A nanobody against a DUF982 domain protein: predicted effects of successive side-chain replacements

The binder covers a mostly helical face of the target, where nonpolar side chains sit among acidic and basic ones, and it also reaches the flexible start of the chain and a loop beside the helices. The target is a DUF982 domain-containing protein from Phyllobacterium, and the binder is a nanobody (VHH). Structures and outcomes alike are computed, and no experiment stands behind them.

Target sequence: MDDYRPFKIISVLRDGKSIGITSAYDAARYILEQWPEDAVGPKLETAKIILLKSLAHECSAAVARVAFVEGAKEAGIYIETSLRPPPTAKHGQRLGKRKPARRA
Starting binder sequence: QVQLQESGGGLVQAGGSLRLSCAASGNTSSIIFTGWYRQAPGKEREFVAGIMRTLTAYADSVKGRFTISRDNAKNTVYLQMNSLKPEDTAVYYCAAKLEGESPLYWGQGTQVTVSS

Residues are numbered sequentially along each chain. In the starting design, Met52 and Leu55 of CDR2 lie against target helix residues including Ala28 and Leu55, while Ala57 packs on target Lys48, Ile49 and Leu52. Phe33 of CDR1 packs on target Leu52 and Ala56. Charge pairs surround this core: binder Arg53 with target Glu33, Lys63 with Glu45, and Lys97 with Asp3. In CDR3, Glu99 hydrogen-bonds to target Tyr4, the backbone of Gly100 to Asp3, and Leu104 packs on Ala56. Each candidate below is compared with the parent, the best design so far.

The first candidate carries Leu55 to Trp in CDR2. Against the target, it is predicted to perform far worse than the parent, which is kept. Leu55 packs on target Ala28, Leu32 and Lys48; with Trp the modelled pose is too uncertain to read. The larger ring system probably does not fit the space that Leu fills.

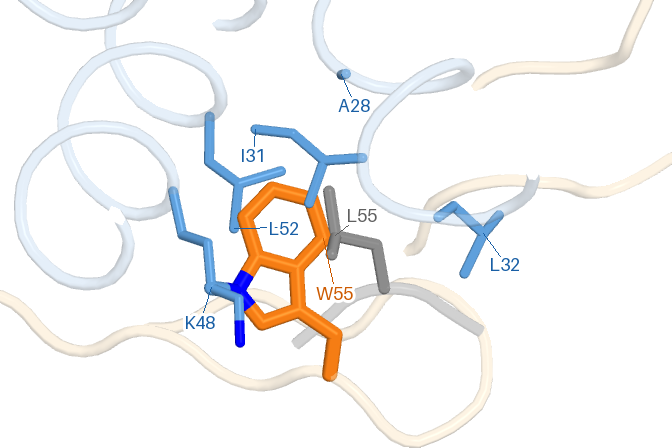
Leu55 to Trp, with the old side chain in gray, the new one in orange and target Ala28, Ile31, Leu32, Lys48 and Leu52 in blue. The close-ups each come from a single predicted structure, whose polar contacts are dashed; only those that persist from model to model count as bonds in the text.

The next candidate carries Phe33 to Tyr in CDR1. Against the parent, this replacement is predicted to leave a better binder, and it becomes the new parent. Both aromatic rings pack on target Leu52 and Ala56, and the added hydroxyl shows no new partner, so the contacts do not explain the gain.

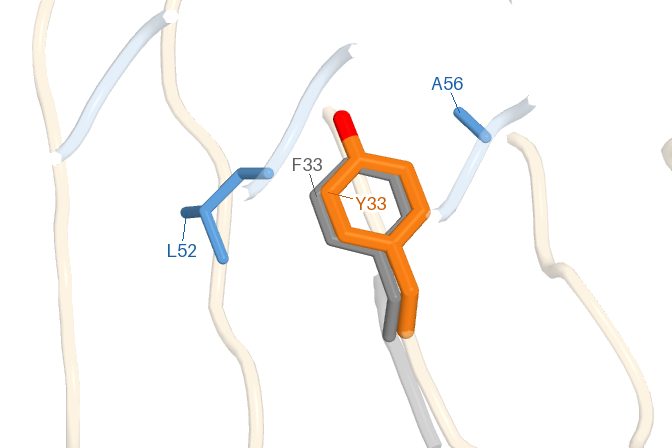
Phe33 to Tyr, beside target Leu52 and Ala56.

Lys97 to Arg, in CDR3, follows. With it, the hold of the binder on the target is predicted to loosen, and the parent stays. Lys97 forms a salt bridge with target Asp3 and packs on His57. Arg97 keeps both contacts, adds packing on Ala56, and its side chain hydrogen-bonds to the backbone of target Asp3 and Leu55. On contacts alone this looks like an improvement, so the decline is unexplained.

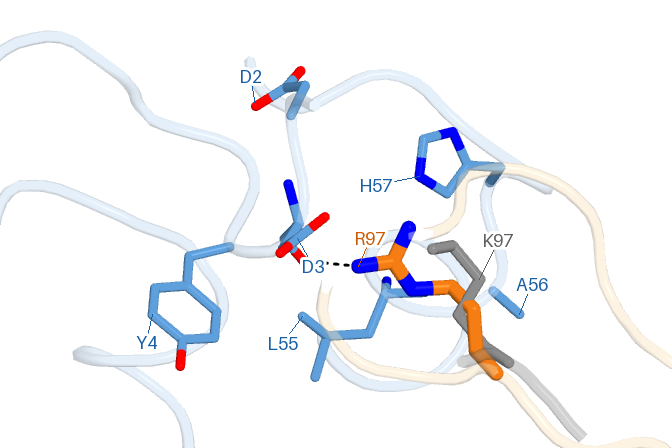
Lys97 to Arg, with target Asp2, Asp3, Tyr4, Leu55, Ala56 and His57.

Leu104 to Arg changes another CDR3 position. In this binder, it is predicted to reduce binding, so the parent is unchanged. Leu104 packs on target Ala56. Arg104 still does, and it gains a hydrogen bond to that residue's backbone and a salt bridge with Glu58, while binder Phe47 loses its packing on Ile49. Placing a charge against a nonpolar patch may cost more than the new polar contacts return.

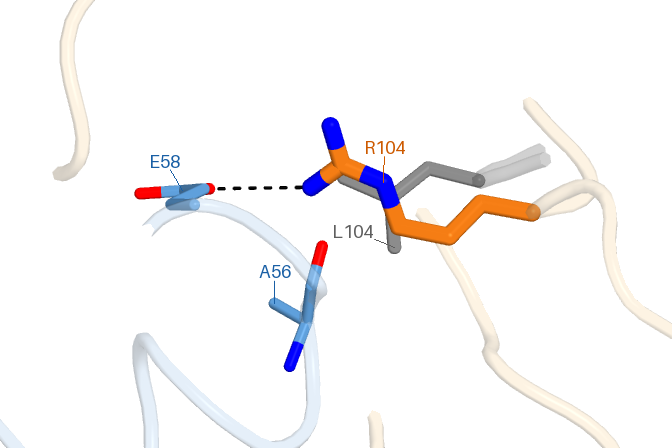
Leu104 to Arg, near target Ala56 and Glu58.

Arg53 to Gly removes a whole side chain from CDR2. Against the target, this variant is predicted to perform worse than the parent, which remains in place. Arg53 pairs with target Glu33 and packs on Arg29 and Leu32, despite sharing its charge with Arg29. Gly53 keeps only a marginal contact with Leu32, and binder Ile32 and Glu99 lose their packing on Tyr4. The missing salt bridge is a likely reason.

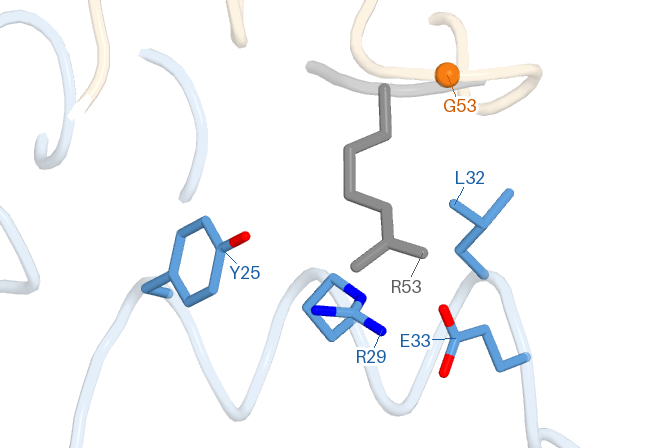
Arg53 to Gly, with target Tyr25, Arg29, Leu32 and Glu33.

The next candidate combines Ile51 to Val, Lys97 to Arg and Leu104 to Thr. Against the parent, the set is predicted to leave a poorer binder, and none of it is carried forward. Residue 51 makes only slight contact with target Leu52 in either form. Arg97 keeps the Asp3 salt bridge and gains a hydrogen bond to His57, whereas Thr104 loses the packing on Ala56. That loss may contribute, but the three effects cannot be separated.

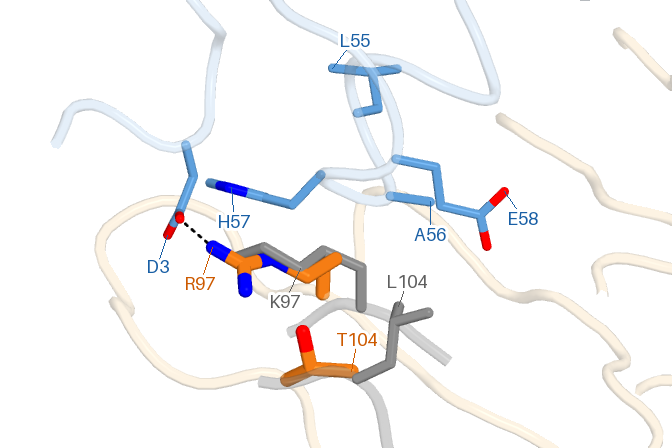
Lys97 to Arg and Leu104 to Thr, with target Asp3, Leu55, Ala56, His57 and Glu58.

Another triple brings Tyr33 to Trp, Ala57 to Glu and Gly100 to Asn. With these, the hold on the target is predicted to loosen greatly, and the parent stands. Tyr33 packs on target Leu52 and Ala56, Ala57 on Lys48, Ile49 and Leu52, and the Gly100 backbone hydrogen-bonds to Asp3. The new arrangement is not predicted clearly enough to describe. All three replacements add bulk at contact positions, which may be the trouble, though no single one can be blamed.

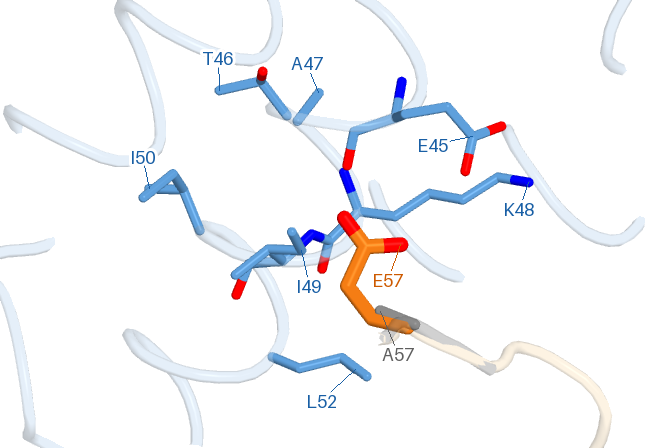
Ala57 to Glu, laid onto the earlier design's pose, with target Glu45, Thr46, Ala47, Lys48, Ile49, Ile50 and Leu52.

Thr56 to Val, Tyr58 to Thr and Leu104 to Tyr are tried together. In this binder, they are predicted to reduce binding severely, and the parent is retained. Thr56 lies at the edge of target Lys48 and Leu52, Tyr58 only grazes Ile49, and Leu104 packs on Ala56. The variant's interface is not reliably modelled, so its contacts offer no explanation and the responsible change stays unknown.

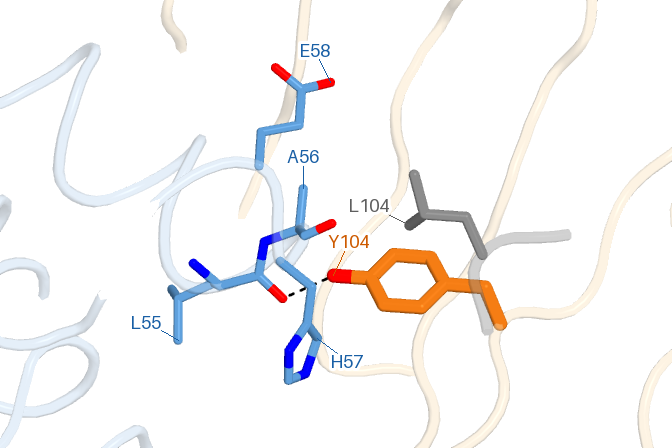
Leu104 to Tyr, near target Leu55, Ala56, His57 and Glu58.

The next set is Tyr33 to Phe, Lys97 to Leu and Leu104 to Pro. Against the target, this variant is predicted to perform far worse than the parent, which is kept. Lys97 holds target Asp3 by a salt bridge that Leu cannot form, a plausible part of the loss. Tyr33 and Leu104 both pack on Ala56 beforehand, but the new pose is too doubtful to show what becomes of them.

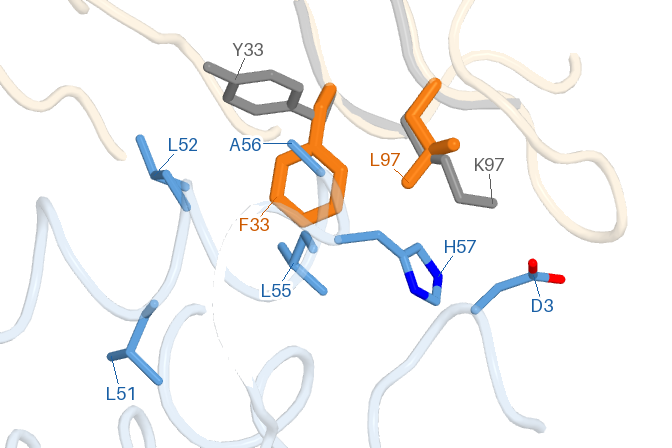
Lys97 to Leu and Tyr33 to Phe, laid onto the earlier design's pose, with target Asp3, Leu51, Leu52, Leu55, Ala56 and His57.

Thr56 to Gly is now paired with Lys97 to Arg. Against the parent, the pair is predicted to leave a far better binder, and both replacements pass into the new parent. Gly56 touches only the edge of target Lys48. Arg97 keeps its salt bridge with Asp3, hydrogen-bonds through its side chain to the backbone of Asp3 and Leu55, and packs on Leu55, Ala56 and His57. Because Arg97 alone fares worse beside Thr56, the gain appears to depend on Gly56, by itself or with Arg97; Gly56 is not tested alone.

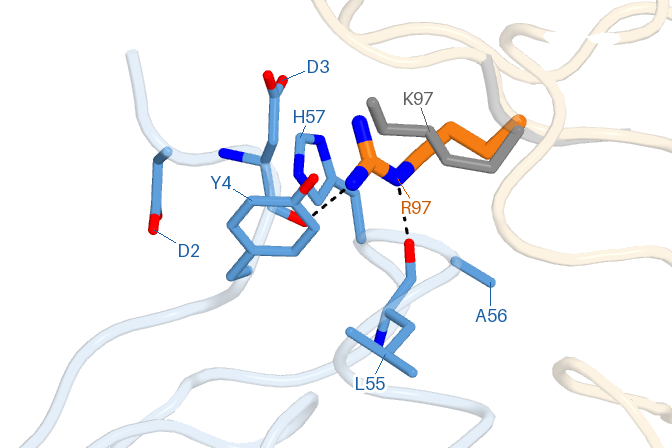
Lys97 to Arg, with target Asp2, Asp3, Tyr4, Leu55, Ala56 and His57.

Arg53 to Glu, Glu101 to Arg and Leu104 to Tyr come next. With them, the hold on the target is predicted to loosen greatly, so the parent remains. In this parent Arg53 hydrogen-bonds to target Tyr25 as well as pairing with Glu33. Glu53 would set like charges against each other at Glu33, a probable contributor. Glu101 has only faint contact with Asp3 and His57, and no trustworthy pose shows how the other two changes act.

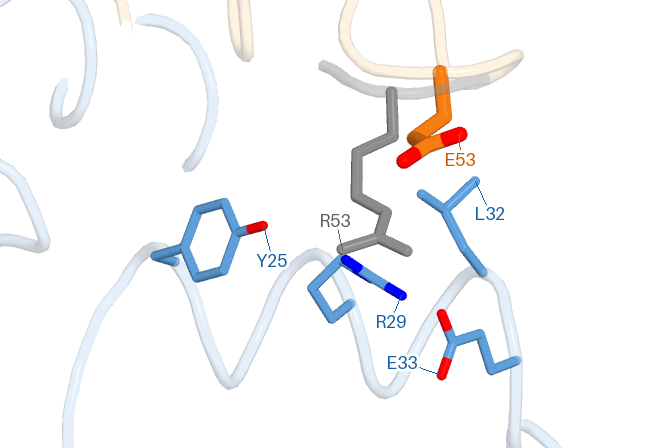
Arg53 to Glu, with target Tyr25, Arg29, Leu32 and Glu33.

Gly56 to Phe is a single replacement in CDR2. In this binder, it is predicted to reduce binding drastically, and Gly56 stays in the parent. Gly56 makes only marginal contact with target Lys48, and the model does not settle on a placement for Phe56. The bulky ring probably crowds a position where the chains run close together.

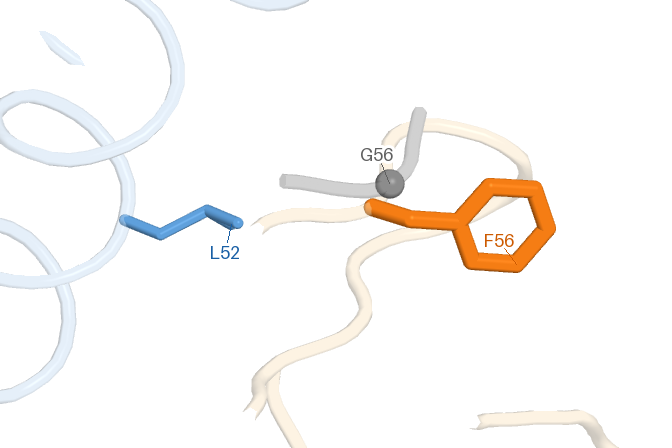
Gly56 to Phe, near target Leu52.

Arg53 to Gly returns, now in the newer parent. Against the target, it is predicted to perform far worse than that parent, which is unchanged. The replacement gives up the side chain that pairs with target Glu33, hydrogen-bonds to Tyr25 and packs on Arg29, and no dependable interface is predicted without it. Losing these polar contacts is the likely cause.

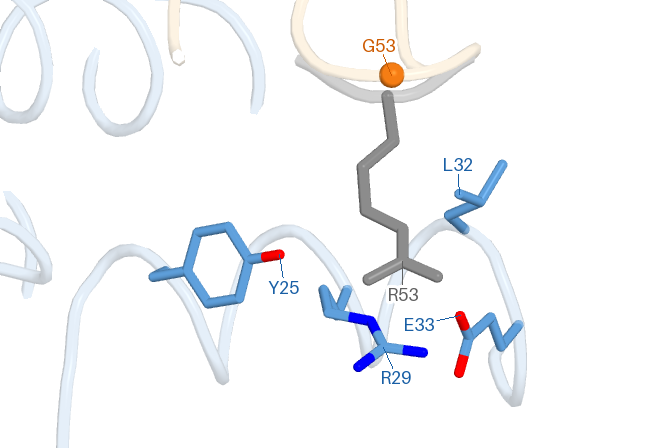
Arg53 to Gly in the newer parent, with target Tyr25, Arg29, Leu32 and Glu33.

Tyr33 to Phe, Ser102 to Pro and Leu104 to Arg form another triple. Against the parent, they are predicted to leave a far poorer binder, and none is adopted. Phe33 keeps the packing on target Leu52 and Ala56. Pro102 loses both hydrogen bonds to His57, one of them from the Ser102 backbone, and Arg104 trades packing on Ala56 for a salt bridge with Glu58. Arg97 also loses its hydrogen bond to the Asp3 backbone. The lost polar contacts may matter, but the shares of the three changes are unresolved.

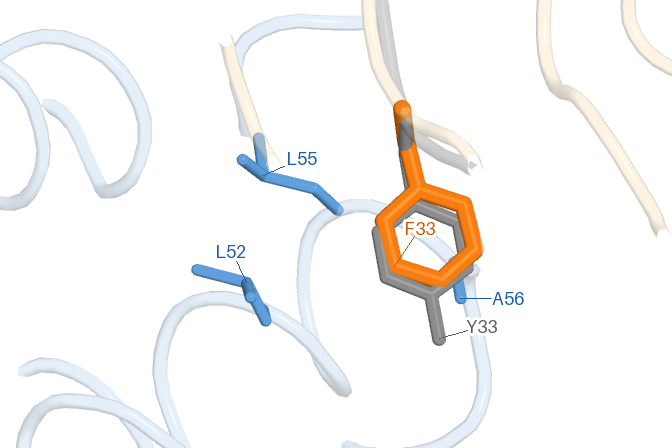
Tyr33 to Phe, with target Leu52, Leu55 and Ala56.

Arg97 to Leu is tested alone. With it, the hold on the target is predicted to loosen greatly, and Arg97 is kept. Arg97 joins a salt bridge to target Asp3 with hydrogen bonds to the backbone of Asp3 and Leu55. Leu is uncharged and can supply none of these, which probably accounts for the loss, although the new pose itself is unclear.

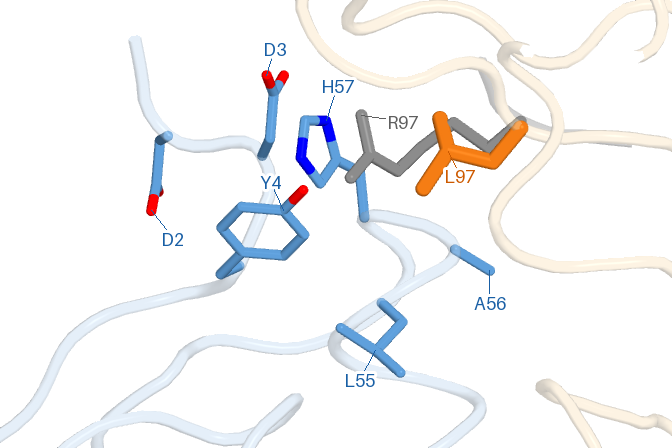
Arg97 to Leu, laid onto the earlier design's pose, with target Asp2, Asp3, Tyr4, Leu55, Ala56 and His57.

Ile32 to Leu is joined by Ile51 to Lys. In this binder, the pair is predicted to reduce binding sharply, so the parent holds. Leu32 keeps packing on target Asp3 and adds Tyr25, while residue 51 still meets Leu52 only lightly. Nearby, Met52 loses packing on Arg29 and Leu52, and Leu55 loses Ile31. A charged Lys near nonpolar Leu52 may be unfavorable, but the pair is not separated.

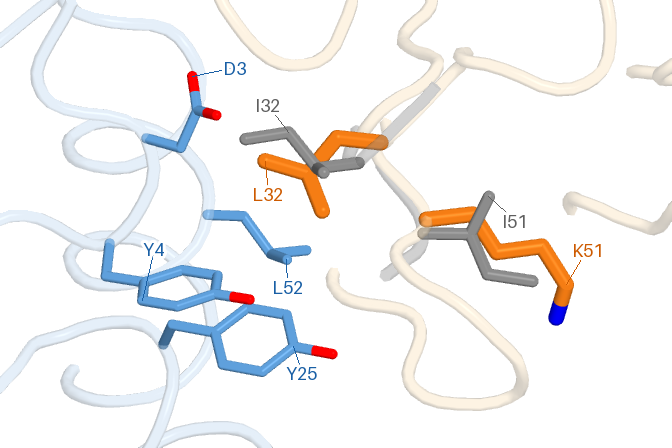
Ile32 to Leu and Ile51 to Lys, with target Asp3, Tyr4, Tyr25 and Leu52.

Ile32 to Tyr is combined with Glu101 to Tyr. Against the target, this variant is predicted to perform far worse than the parent, which stays. Tyr32 moves from target Asp3 to Tyr25 and Leu55, and Tyr101 has no lasting contact. Elsewhere, Tyr37 loses its hydrogen bond to Glu58, Met52 its packing on Leu52, and Arg53 its packing on Arg29. The larger side chains may disturb their neighbors, but which one does so is unknown.

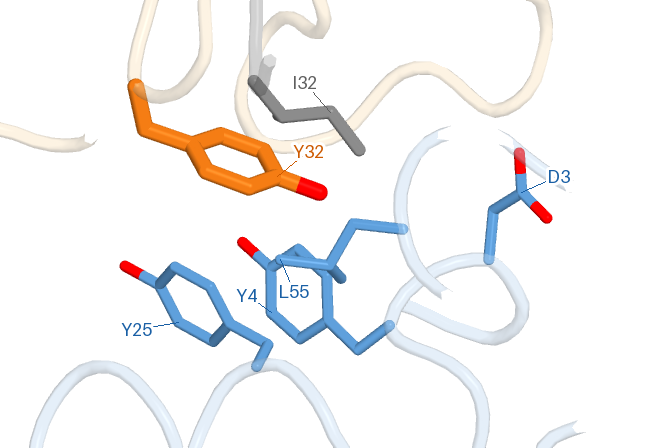
Ile32 to Tyr, with target Asp3, Tyr4, Tyr25 and Leu55.

Leu55 to Pro and Ser102 to Tyr arrive together. Against the parent, they are predicted to leave a far poorer binder, and neither is kept. Leu55 packs on target Ala28, Ile31, Leu32 and Lys48, and Ser102 hydrogen-bonds to His57. Pro offers less nonpolar surface than Leu, which may weaken the helix contact, but the uncertain pose cannot divide the loss between the two.

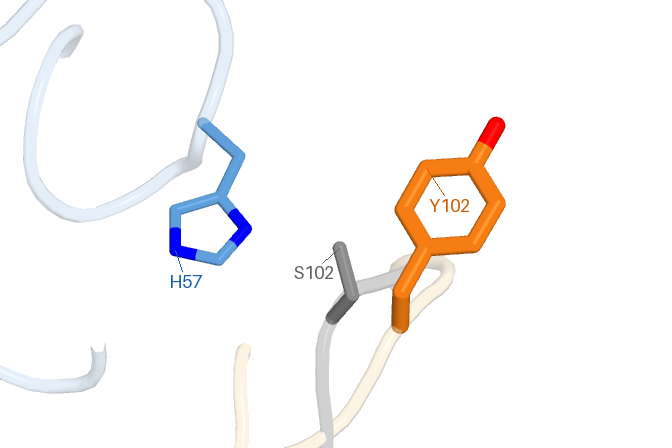
Ser102 to Tyr, laid onto the earlier design's pose, near target His57.

Tyr33 to Phe, Ile51 to Leu and Leu98 to Trp make the next candidate. With them, the hold on the target is predicted to tighten, and all three enter the parent. Phe33 keeps its packing on target Leu52 and Ala56, while Leu51 and Trp98 touch Leu52 and Asp3 only lightly, as their predecessors do. Ile32 gains packing on Leu55 and Leu104 on Glu58, but Arg97 loses its packing on Leu55 and Ser102 a hydrogen bond to His57. This mixed exchange does not clearly explain the gain, nor does it single out one replacement.

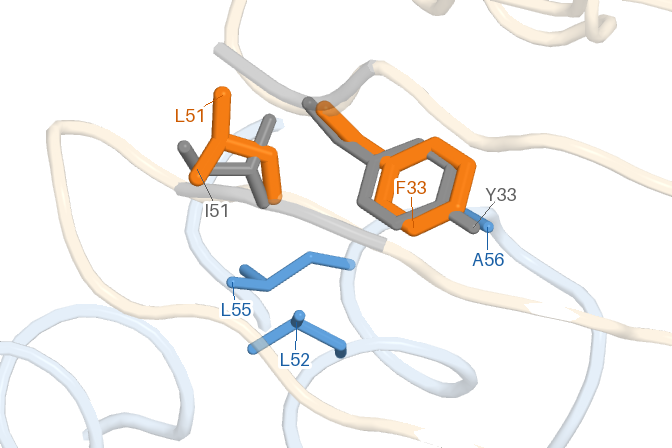
Tyr33 to Phe and Ile51 to Leu, with target Leu52, Leu55 and Ala56.

That last parent is the best design overall, predicted to bind far better than the starting one. It differs by Ile51 to Leu, Thr56 to Gly, Lys97 to Arg and Leu98 to Trp; position 33 is Phe again.

Best design sequence: QVQLQESGGGLVQAGGSLRLSCAASGNTSSIIFTGWYRQAPGKEREFVAGLMRTLGAYADSVKGRFTISRDNAKNTVYLQMNSLKPEDTAVYYCAARWEGESPLYWGQGTQVTVSS

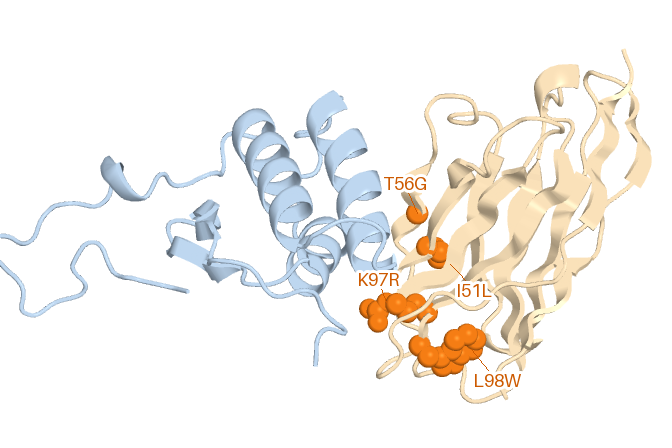
The whole complex, with the target in pale blue, the binder in pale orange and the side chains that differ from the start as orange spheres.

Taken together, the predictions favor a binder that sets a compact nonpolar core against the target's helices and rings it with well-matched charges. Leu55 belongs in that core: Trp alone is strongly disfavored, and Pro fails in company. Position 33 calls for an aromatic side chain, with Phe and Tyr both serviceable; Trp appears only in a failed triple. Leu104 suits the nonpolar surface of target Ala56, since Arg alone is worse and every set that replaces this Leu loses ground.

Position 53 needs the positive charge of Arg to meet target Glu33; Gly fails in two parents, and Glu fails within a set. Position 97 also needs a positive charge, facing target Asp3. Arg serves best there beside Gly56, whereas Leu is strongly disfavored. Position 56 should stay small, given the failure of Phe, though the benefit of Gly is known only together with Arg97. Changes at Ile32, Ala57, Gly100 and Ser102 appear only in losing combinations, so caution there is reasonable but unproven. The benefits of Leu51 and Trp98 are likewise known only as part of a set.